# A minibinder for a nucleotidyltransferase domain

The target is a polymerase beta nucleotidyltransferase domain-containing protein from Actinomycetota, possibly just one domain of it: MNQEAIETQVDVLSGRLAALARRYSLLAVYVFGSRATEIAERVGVGSGGEAAASTVASDVDIGVQPDWKRRLSAAERVELTLALESELGVPRVDLVVLPEVNPFLAAEVVRGELLFARDQIEESELQLYYLRRAGDLAPFFREHWRDVVGSEL

The starting binder has 68 residues: SPEEELQAAFEAFKKRYPLALSVVQEGNRFIFRIKTKDEEEAREIAESFLRAYLGLAAGKAEIEVILQ

This is the structural model for those sequences.
């Protein structure tokens, strides 16, 4: 009973997140930021670290990748944000849509905890895509950063 | 249209936050009417909408809240 009940509760939340992700044609859902480990453990995908729930009412940072041919409308982004808040039982979710943000933020998102993947191989390629974009731009940004800082006179 | 998109998003938001009565966008400024006398509560509701609607760009928006 105890082990089966625990596994059933984890499967229910994970299953509801998967259903939500499929409704919006999402390839992947990540949690990142300060609450990533806590939320990943609630969903049943964490690596076993025990994180006490934060008593600070910080936002939960969620990143999503829609299918490449899919755009989320503003109404859909609001609906998805509210649905994630409801499913995760948290008062506020900050939603990041990966194709819409700069490459360095996108890389930060995919380094977080994976909550859902439509396909494991596809998601692995997605992570590499965003990590590569950030890496390819880092030498250029460092060079321009030196130029900007030095010439910000 | 951007106005239609804003109103569609706000209608979705109102289903969860019925105190949120209306929103109008004037450039970078968003004007909310919210059915509460609590200014802190009203501002939290408006900020919740803008974070969902604008994502990271919400920090660049100016908020005006009219308490009802």
């Amino acid at each position: 009973m105890n082990q089966e009940a625990i596994e059933t509760q984890v499967d229910v939340l994970s299953g509801r997140l998967a259903a939500l992700a499929r409704r919006y044609s999402l390839l992947a859902v990540y949690v990142f930021g300060s609450r990533a480990t806590e939320i990943a453990e609630r969903v049943g995908v964490g690596s076993g670290g025990e994180a006490a729930a934060s008593t600070v009412a910080s936002d939960v940072d969620i990143g999503v990748q829609p299918d490449w041919k899919r755009r989320l409308s503003a109404a859909e982004r609001v609906e998805l944000t509210l649905a994630l808040e409801s499913e995760l039982g948290v008062p506020r979710v900050d939603l990041v849509v990966l194709p819409e943000v700069n490459p360095f933020l996108a890389a930060e998102v995919v380094r977080g905890e994976l909550l859902f993947a439509r396909d494991q191989i596809e998601e692995s390629e997605l992570q590499l895509y965003y990590l590569r974009r950030a890496g390819d731009l880092a030498p250029f940004f460092r060079e321009h950063w030196r130029d900007v800082v030095g010439s910000e006179l | 249209s951007p106005e239609e998109e804003l109103q569609a998003a706000f209608e979705a938001f109102k289903k969860r936050y019925p105190l949120a009565l209306s929103v109008v966008q004037e450039g970078n400024r968003f004007i909310f009417r919210i059915k509460t006398k609590d200014e802190e509560e009203a501002r939290e509701i408006a900020e919740s909408f803008l974070r969902a609607y604008l994502g990271l760009a919400a920090g660049k928006a100016e908020i005006e809240v009219i308490l009802q």

The site centers on a target helix carrying A74, A75, R77, V78, E79, T81, L82 and E85. Nearby lie the target's charged D59, R92 and D94, along with nonpolar V101 and L105. The binder lays helices 1 and 2 against the target helix, reaches the charged patch from helix 2, and touches L105 from helix 3.

All structures and outcomes here are computational predictions, not experimental measurements. Each round makes a change to the reference, meaning the best design so far, and is compared with it.

## Helix 1 at the target's A74

Round 1 tries E5A, and the modelled interaction gets weaker. In the reference, binder E5 rests against target A74 and hydrogen bonds to its backbone. Alanine has no polar side chain to make that bond and only grazes A74. The lost reach and hydrogen bond plausibly account for the result, and the starting design remains the reference.

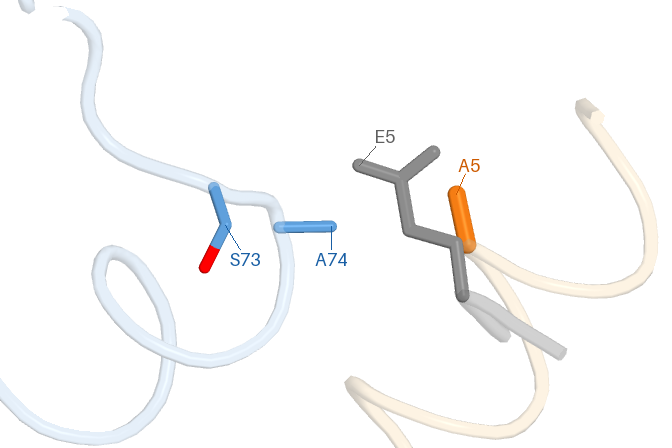
E5A beside target S73 and A74, with the old side chain in gray, the new one in orange and target residues in blue. Each close-up shows one of several predicted models, with close polar atoms joined by dashes; the text goes by what most predictions agree on, which may be fewer bonds.

Round 2, E5Q, is disfavored by the calculation. Glutamine has nearly the shape of glutamate and can form hydrogen bonds, yet it makes none to target A74 and has little contact there. Length alone therefore seems insufficient. A74 sits near the start of its helix, where exposed backbone NH groups often suit a negatively charged partner, which may explain the preference for glutamate.

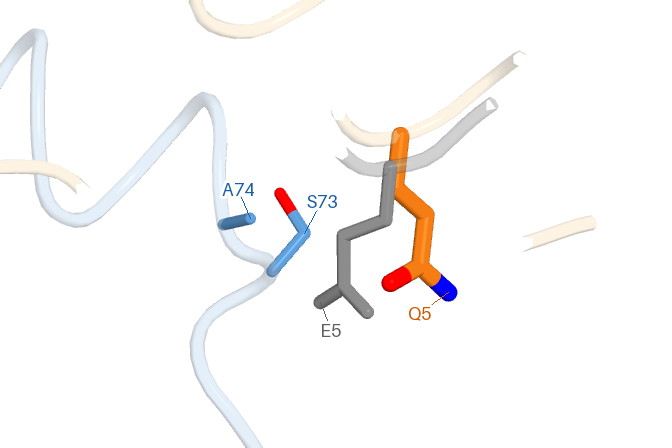
E5Q with target residues S73 and A74.

## Helix 2, from the target helix to the charged patch

In round 3, Y53P is predicted to destabilize the complex. Binder Y53 lies against target A74, and its backbone hydrogen bonds to target R77. Proline keeps contact with A74 and adds V78, but the bond to R77 disappears. Proline also lacks a backbone NH and restricts helix geometry, so a shifted backbone could cost more than the new contact provides. Tyrosine stays.

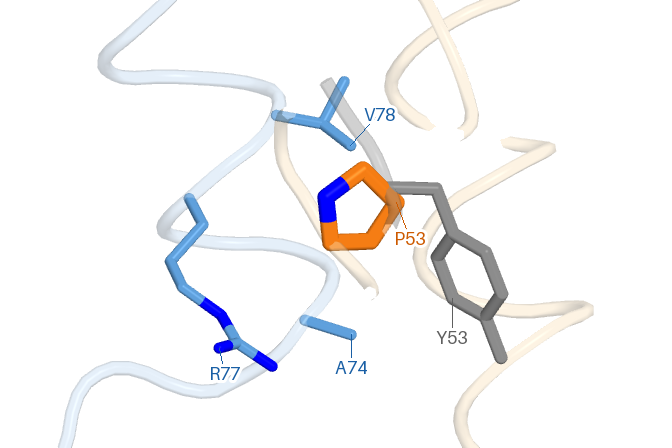
Y53P with target residues A74, R77 and V78.

Round 4 makes R51K, which leaves predicted binding about the same. Binder R51 forms a salt bridge with target D59 while lying against the like-charged R92. Lysine keeps the D59 bridge and gains a bridge and close contact with D94, though it is still near the charge of R92. Elsewhere, binder E5 loses its hold on A74. Gains and losses may cancel, and either positive residue appears to suit the aspartates. The reference keeps arginine.

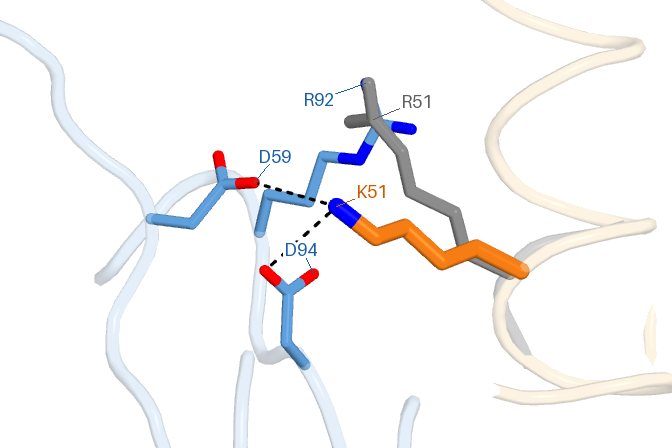
R51K with target residues D59, R92 and D94.

With S48R in round 5, the design is expected to be a weaker binder. Binder S48 has no steady partner on the target. Arginine finds a salt bridge with target E85 and a hydrogen bond to the backbone of V93, and binder E44 gains a salt bridge with R92. However, binder F13 loses contact with L82, and R51 no longer lies against R92. The long side chain seems to rearrange the interface, trading useful packing for polar bonds that fail to compensate.

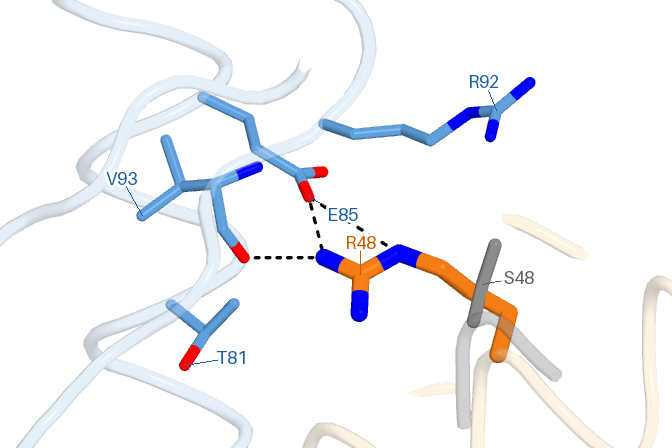
S48R with target residues T81, E85, R92 and V93.

## The face of helix 1

Round 6 brings F13G, and the calculation disfavors it. The ring of binder F13 covers target V78 and L82, two nonpolar side chains one helical turn apart. Glycine leaves both almost untouched, and the E5 contacts with A74 vanish too. The likely costs are less buried hydrophobic surface and a more flexible helix 1, so phenylalanine is retained.

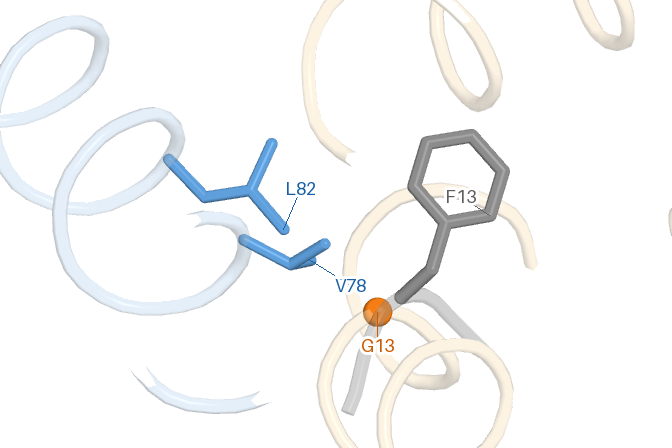
F13G with target residues V78 and L82.

Round 7 tests E5M: the modelled interaction gets much weaker. Methionine is long but, like alanine and glutamine, lacks the charge of the glutamate that bonds to the backbone of target A74. The variant cannot be placed reliably on the target, so its contacts are unknown. Losing that bond does not by itself explain why this drop is so much larger.

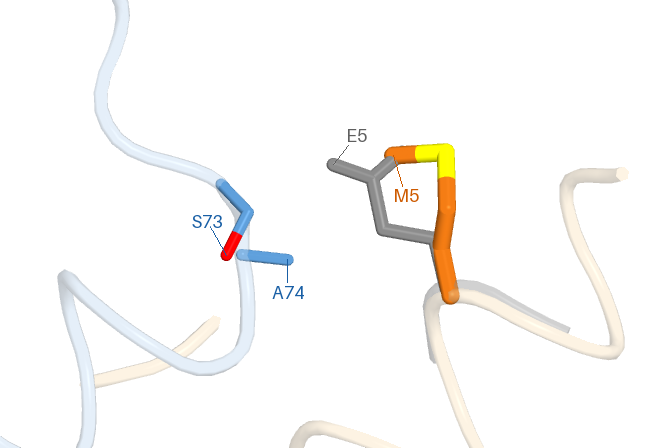
E5M with target residues S73 and A74.

A8I, in round 8, is strongly disfavored by the calculation. Binder A8 only brushes target A75, and the isoleucine variant yields no trustworthy arrangement of the complex. Isoleucine is bulkier than alanine and branches next to the backbone, which suits a helix less well. Crowding or helix strain is possible, though neither can be confirmed.

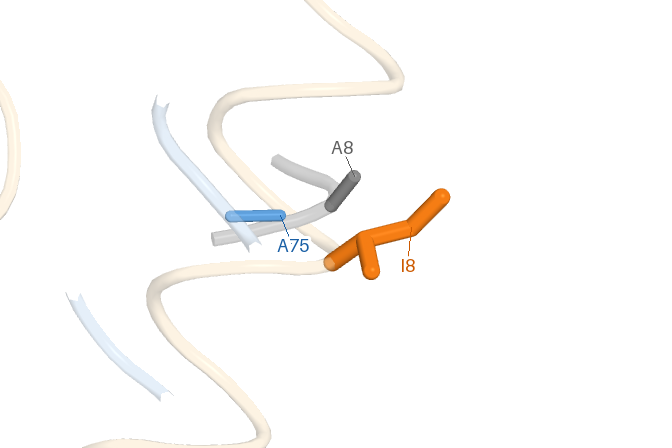
A8I with target residue A75.

Round 9 introduces A9S, which is predicted to destabilize the complex greatly. The methyl group of binder A9 sits against target A74. Serine adds only a hydroxyl, but burying that group without a hydrogen-bond partner is costly. This is a tentative explanation, because the binder's position becomes uncertain. Alanine is kept.

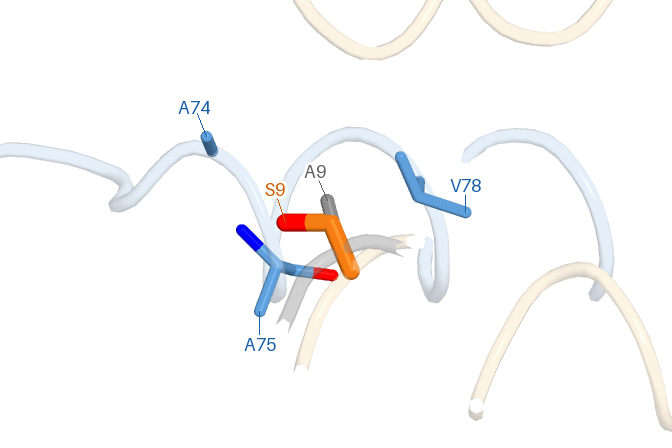
A9S with target residues A74, A75 and V78.

In round 10, A8L gives what is expected to be a weaker binder. Despite its size, leucine makes as little contact with target A75 as alanine does. Meanwhile binder A9 moves from A74 to V78, and E5 loses its hydrogen bond to A74. Read together with A8I, this suggests that bulk at position 8 disturbs the seating of helix 1 without adding useful contact.

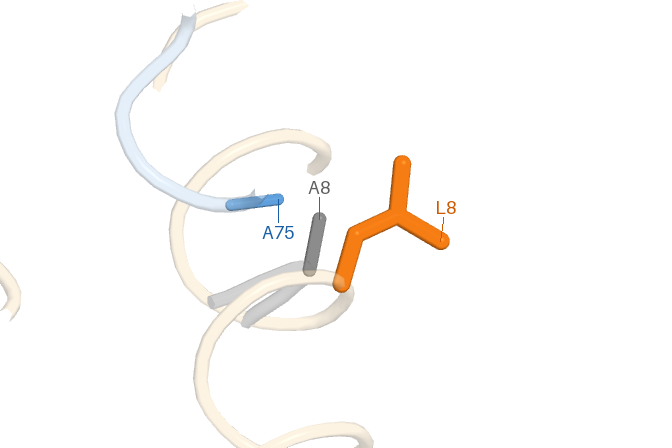
A8L with target residue A75.

Round 11 tries A12V, and the modelled interaction gets stronger. Binder A12 lies against target E79, and valine keeps that contact. Its extra methyl groups may fit more closely against the nonpolar stem of the glutamate, although the contacts do not clearly explain the gain. Binder E5 loses its hydrogen bond and contact with A74, showing that a design can improve without them. A12V becomes part of the reference.

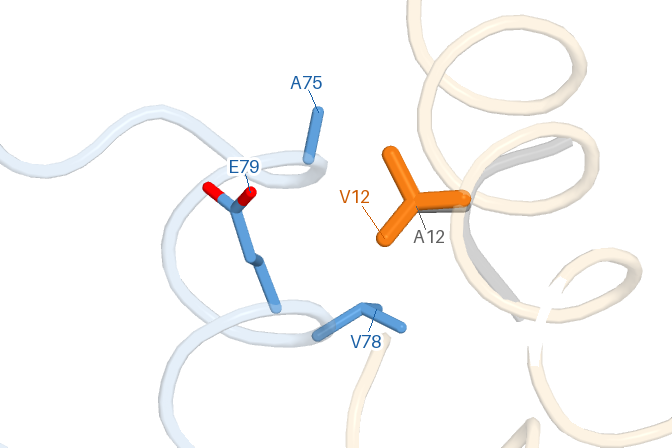
A12V with target residues A75, V78 and E79.

## Helix 2 and its neighbors

Round 12 makes A52F, and the design is expected to be a far weaker binder. Binder A52 nestles against target V78 and T81. A phenyl ring needs much more room than a methyl group and probably holds the helices apart. No dependable pose emerges for this variant, so the clash is an inference. The reference keeps A52.

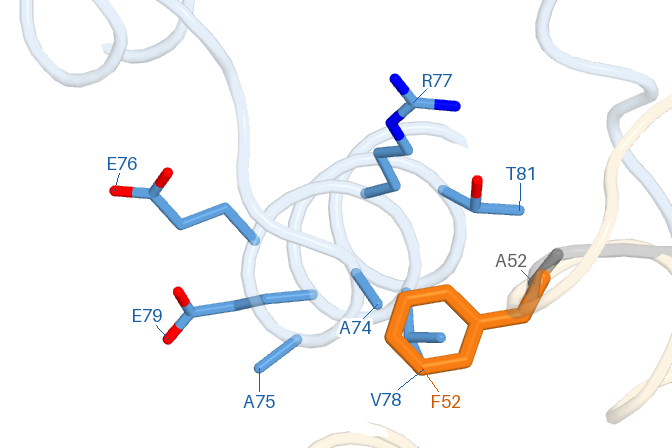
A52F laid onto the earlier design's pose, with the target stretch from A74 to E79 and T81.

E44F, in round 13, is favored by the calculation. Binder E44 has only marginal contact with target R92. Phenylalanine settles against both P91 and R92, and its backbone hydrogen bonds to R92. Binder E47 also gains a salt bridge with R92, and S48 gains a hydrogen bond to it.

Aromatic rings sit well against proline and the flat end of arginine. Here the ring may also hold R92 where the neighboring polar groups can reach it, so an opposite charge need not be the best partner at every position around a charged residue. The reference now carries A12V + E44F.

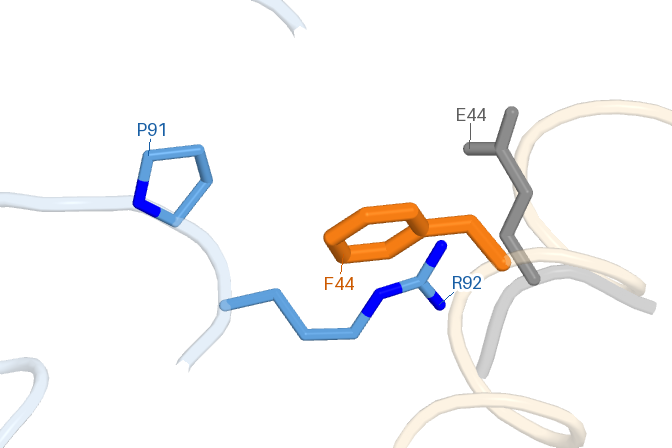
E44F with target residues P91 and R92.

Round 14 applies A9K in helix 1, and the modelled interaction becomes far weaker. In the current reference, binder A9 touches both A74 and A75 of the target. Lysine brings length and charge to this close, nonpolar contact, and the resulting complex is too uncertain to interpret. Serine and lysine both fare badly here, consistent with a position that needs a small, nonpolar side chain.

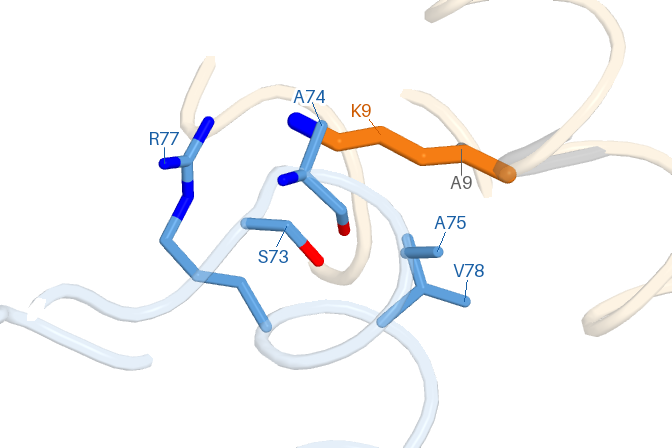
A9K laid onto the earlier design's pose, with target residues S73, A74, A75, R77 and V78.

In round 15, F49W is predicted to destabilize the complex severely. Binder F49, in helix 2, makes only glancing contact with target V78, and so does the tryptophan. These contacts do not account for so large an effect. The bigger ring might disrupt the binder's own core, and the change is not carried forward.

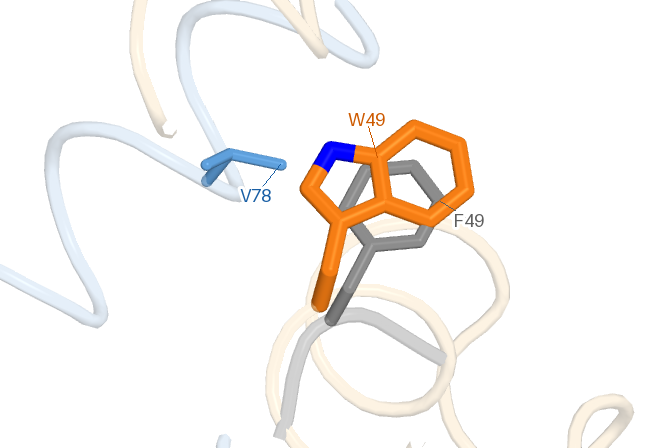
F49W with target residue V78.

## Helix 3 at V101 and L105

Round 16 tests L56P, which the calculation favors. Binder L56 lies against target V101 and L105 in the reference, and proline keeps the same partners. With no new contact to credit, one possibility is that proline stiffens the backbone in a useful shape while still offering a nonpolar surface. Its effect evidently depends on location, given the opposite result at position 53. L56P joins the reference.

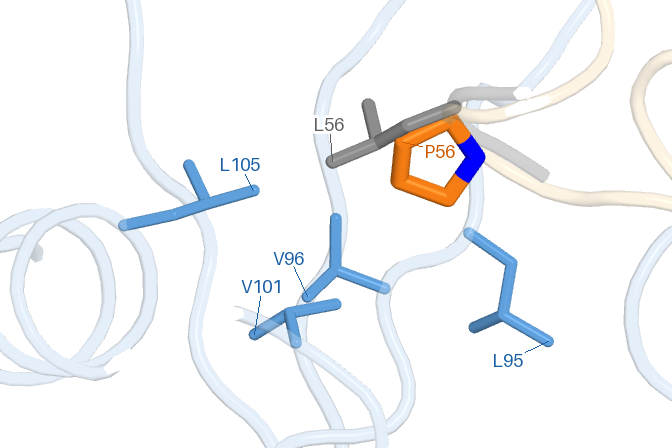
L56P with target residues L95, V96, V101 and L105.

## The whole interface

The best design carries A12V + E44F + L56P. It is expected to be a much stronger binder than the starting design, and its interface is modelled with confidence.

Its sequence is: SPEEELQAAFEVFKKRYPLALSVVQEGNRFIFRIKTKDEEEARFIAESFLRAYLGPAAGKAEIEVILQ

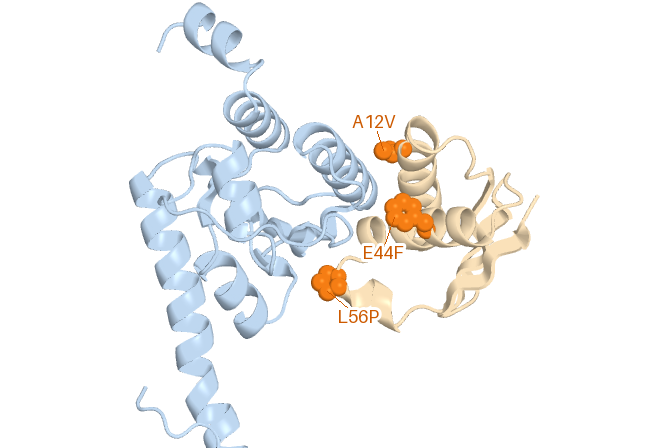
The final complex, with the target in pale blue, the binder in pale orange and the side chains that differ from the start as orange spheres.

Along the target helix, the predictions favor a closely fitted, mostly nonpolar face. That means alanine at binder positions 9 and 52, valine at 12 against target V78 and E79, and phenylalanine at 13 over V78 and L82. Binder Y53 supplies contact with A74 and a backbone bond to R77, while R16 and Y17, untested here, also meet L82.

At the charged patch, the calculation favors an aromatic ring at binder position 44 against target P91 and R92, with E47 and S48 as polar partners for R92. A positive side chain at 51 pairs with the target's D59 and D94. Beside target V101 and L105, proline is preferred to leucine at binder position 56.

The predictions argue against added bulk at binder positions 8, 49 and 52, polar or charged residues at 9, glycine at 13, arginine at 48 and proline at 53. Glutamate is favored over every replacement tried at 5, although its bond to A74 is absent from the final model. Overall, the modelled target favors small side chains where the helices meet closely and larger nonpolar ones where there is accessible surface to cover.